# Mutating a minibinder against L-rhamnose mutarotase

The starting design was a 76-residue, three-helix minibinder set against a gammaproteobacterial L-rhamnose mutarotase. Every structure and outcome here was predicted by computation, and none was measured.

Target sequence: MSQTQQYCLILTLRDDAELIRQYDEYHQAGNVWPEVIKNICESGILDMQIYRHGEILVLLITASELFSFENMALRDRNNPKVVEWEQLMNRFHAVDDMTTTHKKWNVAKNVFDLKQHLISKG

Starting binder: QEFDTFDEAMEYARKEYKEAKKEAEENGEDPEEFDYNNYSFMYEYPIYYLQQKKKNGGSLSDEDRQDVIAFLASLF

Here is the predicted structure of the unmutated complex.
């Protein structure tokens, strides 16, 4: 009974080879701050992967149906290390002005899901 | 303040933050230091929206869910 929500998001990193190298390094095992990892796991995120090709990131998130956006937002706001990590990540994103109306991450549209073509009438 | 969508709450938060930052700069504060000290305030109106939606018994629309997850993804 896995009632999950899946999201695919796209972001453009700043087109700077050194910043891109640092971004990769920060996200390697052992380098992400433990407080950030704990916060993700305790917020009800079941799985999270980031793929990079050049300056383009693809983020895949699987959240349970019981995941609470409010609870994660509260946990993030109330965790100084998570907030500090978020500030650090802003250095790498192509959009770094907190007052801009342009979203950093954009949700990608799912245009094909094989499972939906295999569902039998029940 | 009442919002119809998560994006409206985010837009209001950005507007308020921009105005506060402009005032701080006019008073001689370093804008980078302002961001470092105040970034968490960007969460207030989005959290308020989510709390009011929950209190009123509503569920998030698909559009709201996408906008909230995009907001939370800012960690990455």

Binder helix 1 rested on the target loop around M98 and T99, while helix 2 ran past target E70, R77 and E86. Helix 3 covered target F69 and W105, and the binder's terminal F76 sat among target I40, M48 and I50. All mutations below are in the binder, and each trial was compared with the incumbent, the best design up to that point.

## Helix 2 and the target's helical face

Trial 1, Y39Q+L60F, behaved in the predictions as a binder equivalent to the incumbent. Binder Q39 kept the tyrosine's contact with target V83 but exchanged E86 and M98 for Q87. Binder F60 lay against target F69, as the leucine had.

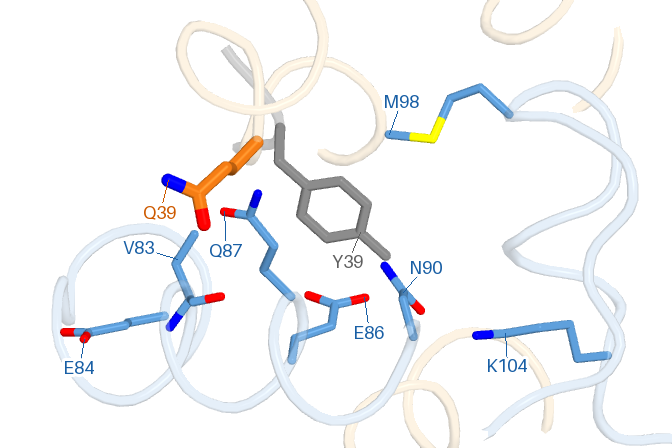
Y39Q, with the old side chain gray, the new one orange, and target residues including V83, E86 and Q87 blue. These views use one predicted model apiece and draw its polar contacts as dashes; the text counts only contacts that most of the models share.

In trial 2, L50Y was predicted to leave the binder holding the target less tightly. The leucine had touched target F69 and E70, whereas tyrosine kept only E70. Binder L60 and R65 also left target F69, suggesting that the larger ring disturbed the packing there.

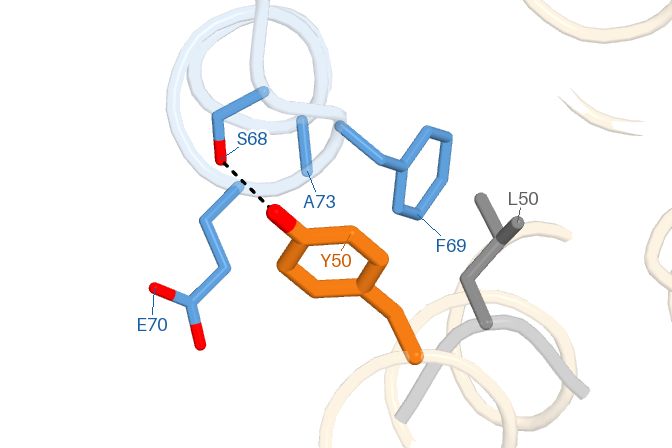
L50Y beside target F69, E70 and A73.

Taken alone, Q51R in trial 3 was expected to bind about as tightly as the incumbent. A hydrogen bond to target E70 became a salt bridge, and the arginine reached target L74. Repulsion from nearby target R77 may have cancelled any benefit.

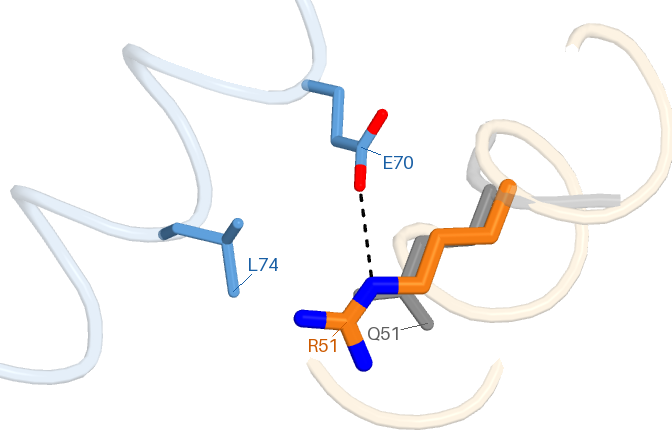
Q51R with target E70 and L74.

Trial 4, E44Y, was modelled as an equivalent binder. Packing against target R77 replaced the salt bridge to it, and the pose shifted, with binder D7 and E11 gaining hydrogen bonds to target H102. That bridge appeared replaceable.

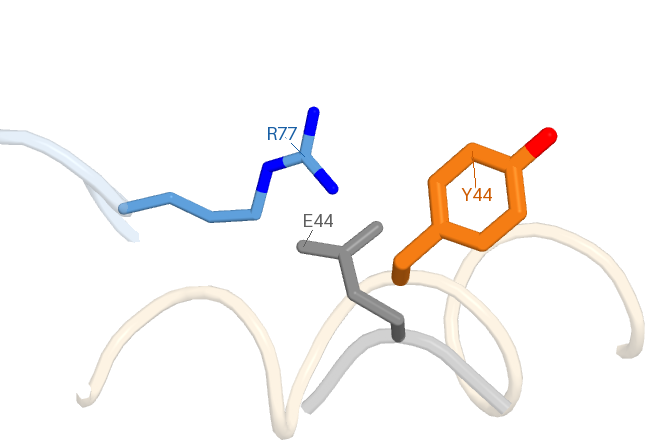
E44Y next to target R77.

In trial 5, I47V left predicted binding about as tight as before. Isoleucine had spanned target A73, L74 and R77, while the shorter valine reached only A73. New hydrogen bonds from binder D7 and R65 may have compensated.

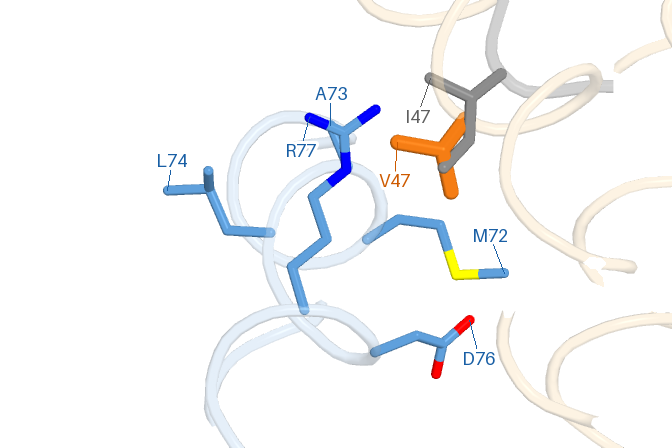
I47V facing target A73, L74 and R77.

## The binder's tail and flanking helices

Trial 6, E44Q+Q66S+S74Q, was expected to bind less tightly than the incumbent. Binder Q44 lost the salt bridge to target R77 without offering the packing that tyrosine had. Binder S66 and Q74 still met target V107 and E86, respectively, and no single mutation could be blamed.

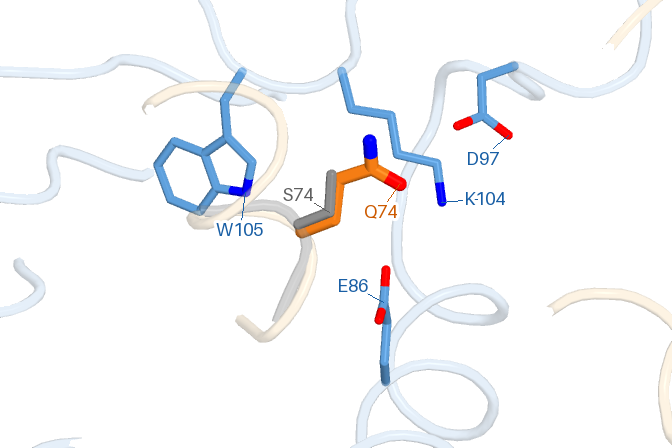
S74Q near target E86, K104 and W105.

Trial 7, K18Q+E44Q+F76H, came out as a severely compromised binder in the predictions. No reliable pose emerged, so there were no new contacts to interpret. Putting polar histidine where phenylalanine had met hydrophobic target I40, M48 and I50 was a plausible cause, though it was not tested alone.

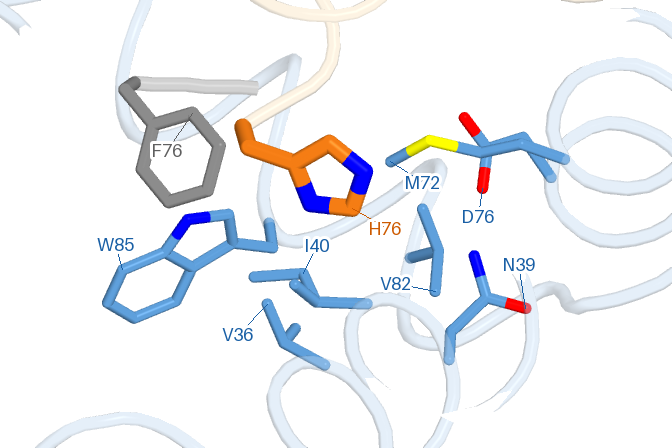
F76H with target V36, I40 and W85.

In trial 8, R14K+D35E+Q66L loosened predicted binding. Binder K14 lacked the arginine's hydrogen bond to the target T100 backbone, and binder E35 lost a backbone hydrogen bond to target Q87. Added packing, including binder L66 against target Y7, apparently did not make up the difference.

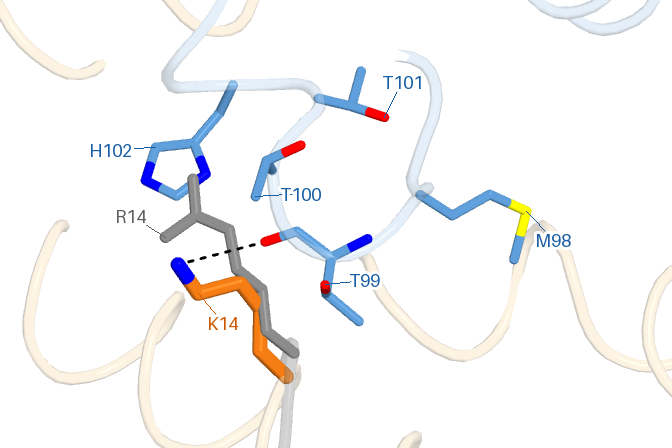
R14K along the target loop from M98 to H102.

Taken alone, L75K in trial 9 was predicted to bind more tightly, and it became the incumbent. Lysine kept the leucine's packing against target V82 and E86 and its backbone hydrogen bond to W85, while adding a salt bridge to target D76. Its hydrocarbon stem probably stood in for leucine while its charged tip paired with the acid.

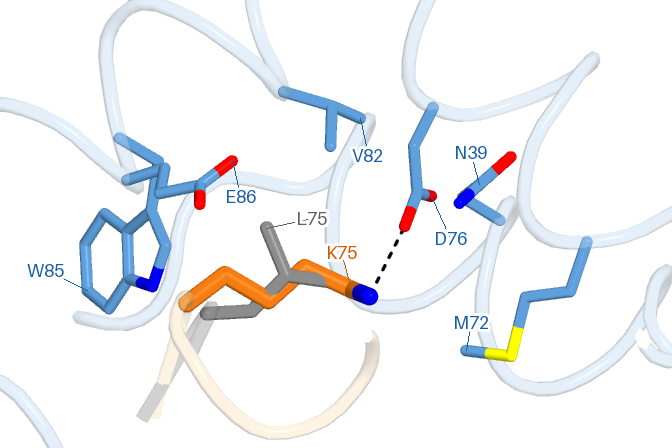
L75K among target D76, V82, W85 and E86.

Trial 10, F76Y, was modelled as equivalent to this new incumbent and was not kept. The ring still lay against target I40 and M48 but left W105, while the backbone gained a hydrogen bond to target H27. The pocket seemed to tolerate the extra hydroxyl.

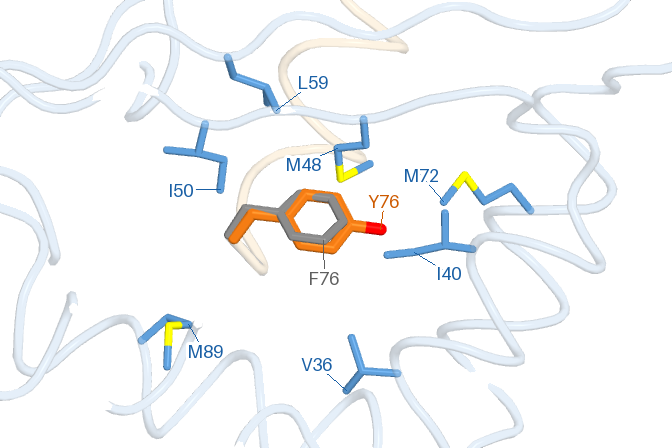
F76Y among target I40, M48 and I50.

## The central patch and neighboring pocket

In trial 11, Y39D+L50Y+Q66R left predicted binding far weaker. Binder D39 kept only target V83, losing the tyrosine's contacts with E86, Q87 and M98, and its charge may have repelled target E86. As in trial 2, L50Y came with binder L60 and R65 leaving target F69. Binder R66 still touched target V107.

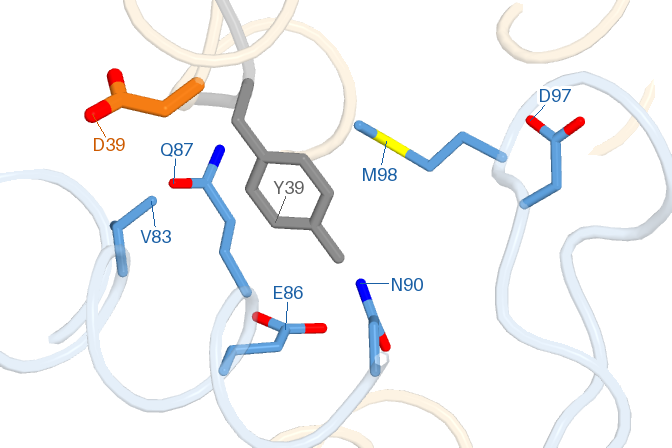
Y39D opposite target V83, E86 and M98.

Trial 12, I69F+L72W+F76W, was expected to bind less tightly than the incumbent. Each larger ring found new partners: binder F69 reached target F67, binder W72 reached target I45 and M48, and binder W76 reached target V36 and W85. However, binder position 72 gave up target F69 and A73, and together the rings may have crowded the site.

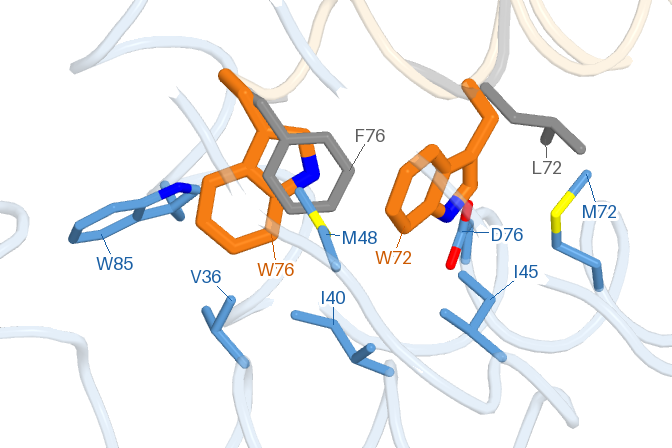
F76W and L72W among target I40, I45, M48 and W85.

Trial 13, S40G+E44D+I47T, was computed to be a badly compromised binder. Binder G40 and D44 still engaged target R77, but binder T47 kept only target L74, losing A73 and R77. All three replacements are poorer helix formers, so a less stable helix 2 may have compounded the lost packing.

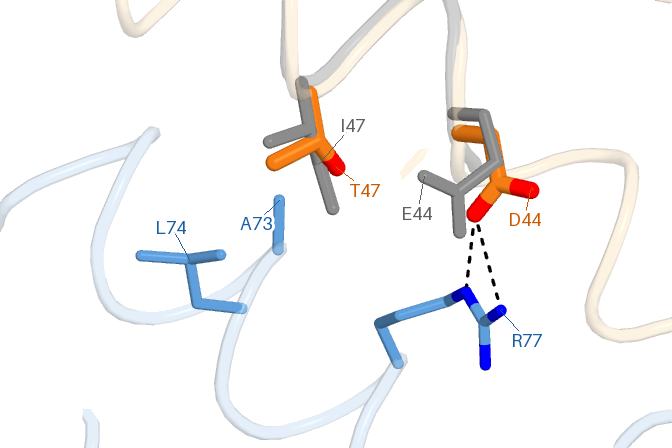
I47T and E44D beside target A73, L74 and R77.

## Around the target's M98 loop and back to the tail

In trial 14, Y17L+D35F tightened predicted binding, and both mutations were carried forward. Binder L17 touched target M98, as the tyrosine had. Binder F35 exchanged a backbone hydrogen bond to target Q87 for packing across E86, Q87 and M98, while binder K21 gained a salt bridge to target D97. Replacing an acid with a ring near acidic target residues plausibly helped, although neither mutation was isolated.

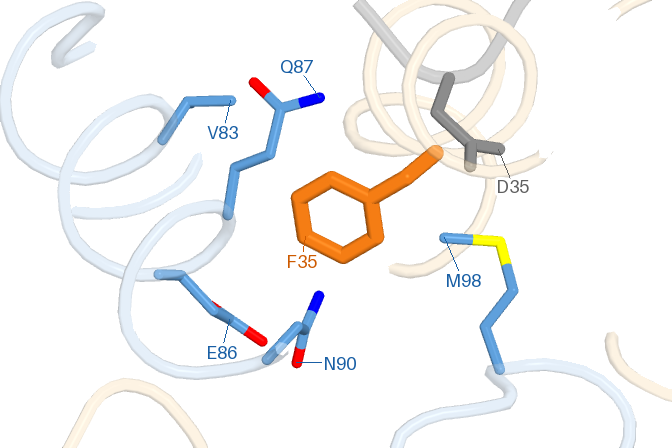
D35F facing target E86, Q87 and M98.

Trial 15, K18L+F34A+A73R, was expected to bind far less tightly than the incumbent. Binder positions 18 and 34 lost their contacts with target T99 and M98, respectively, and the pose shifted. Binder R73 formed a salt bridge to target D76, but it also put a bulky, charged side chain against target I61 and M72, where alanine probably fitted more easily.

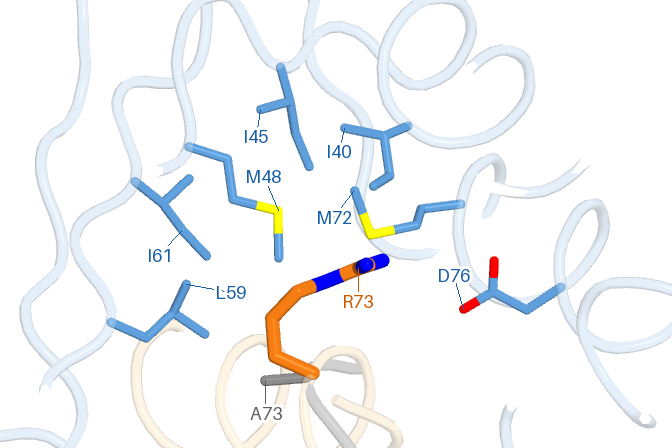
A73R near target I61, M72 and D76.

Trial 16, Y39L+D67I, behaved as a compromised binder in the predictions. In a shifted pose, binder L39 met target N90 and V95 instead of V83 and E86, losing the hydrogen bond to E86. Binder I67 gave up the salt bridge to target K103 and found no lasting partner. Either loss could have mattered.

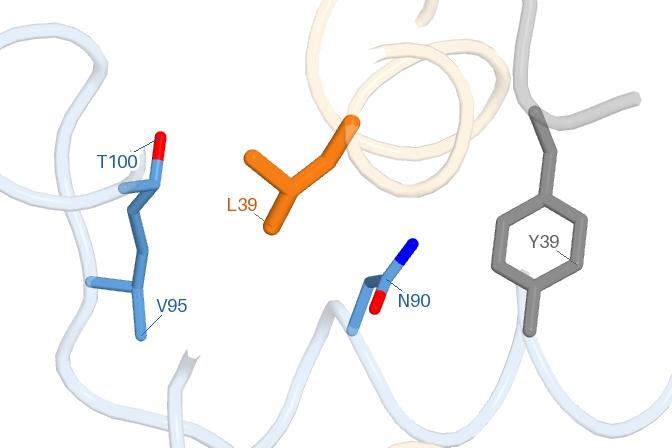
Y39L with target N90, V95 and T100, the old binder overlaid on the new pose.

In trial 17, L17Y+Y36K+F76Y left predicted binding tighter, and the variant became the incumbent. The restored binder Y17 touched target T99 rather than M98, and binder Y76 stayed against target I40 and M48. Binder position 36 moved from target V83 to E84, where lysine may have offered a favorable charge, though no salt bridge appeared. F76Y had been neutral earlier, which pointed toward the other mutations or the combination.

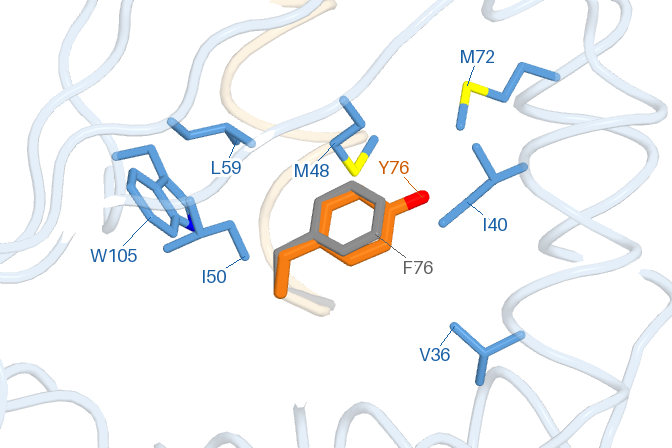
F76Y with target I40, M48 and W105.

## The whole interface

The best design carried D35F+Y36K+L75K+F76Y. It had a confidently modelled interface and was predicted to bind far better than the start.

Final binder: QEFDTFDEAMEYARKEYKEAKKEAEENGEDPEEFFKNNYSFMYEYPIYYLQQKKKNGGSLSDEDRQDVIAFLASKY

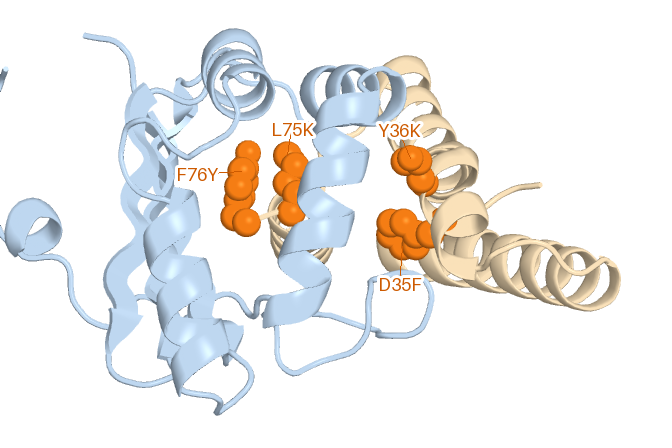
The final complex, with the target pale blue, the binder pale orange, and side chains that differ from the start as orange spheres.

The predictions favored a hydrophobic center, with binder L50, V68, I69 and L72 around target F69, and isoleucine or valine at binder position 47. At the binder's tail, they favored lysine at 75 to reach target D76, and phenylalanine or tyrosine at 76 against target I40 and M48. Near target E84, E86 and Q87, the favored binder combination was aromatic F35 and Y39 with positively charged K36. Binder R14 and D67 supplied polar links to the target's loop, while binder positions 44 and 51 tolerated tyrosine and arginine, respectively.

The clearest thing to avoid was tyrosine at binder position 50. On the weaker evidence of combined mutations, the predictions also disfavored histidine at 76, arginine at 73, aspartate or leucine at 39, several enlarged rings in the pocket at once, and a cluster of poor helix formers in helix 2.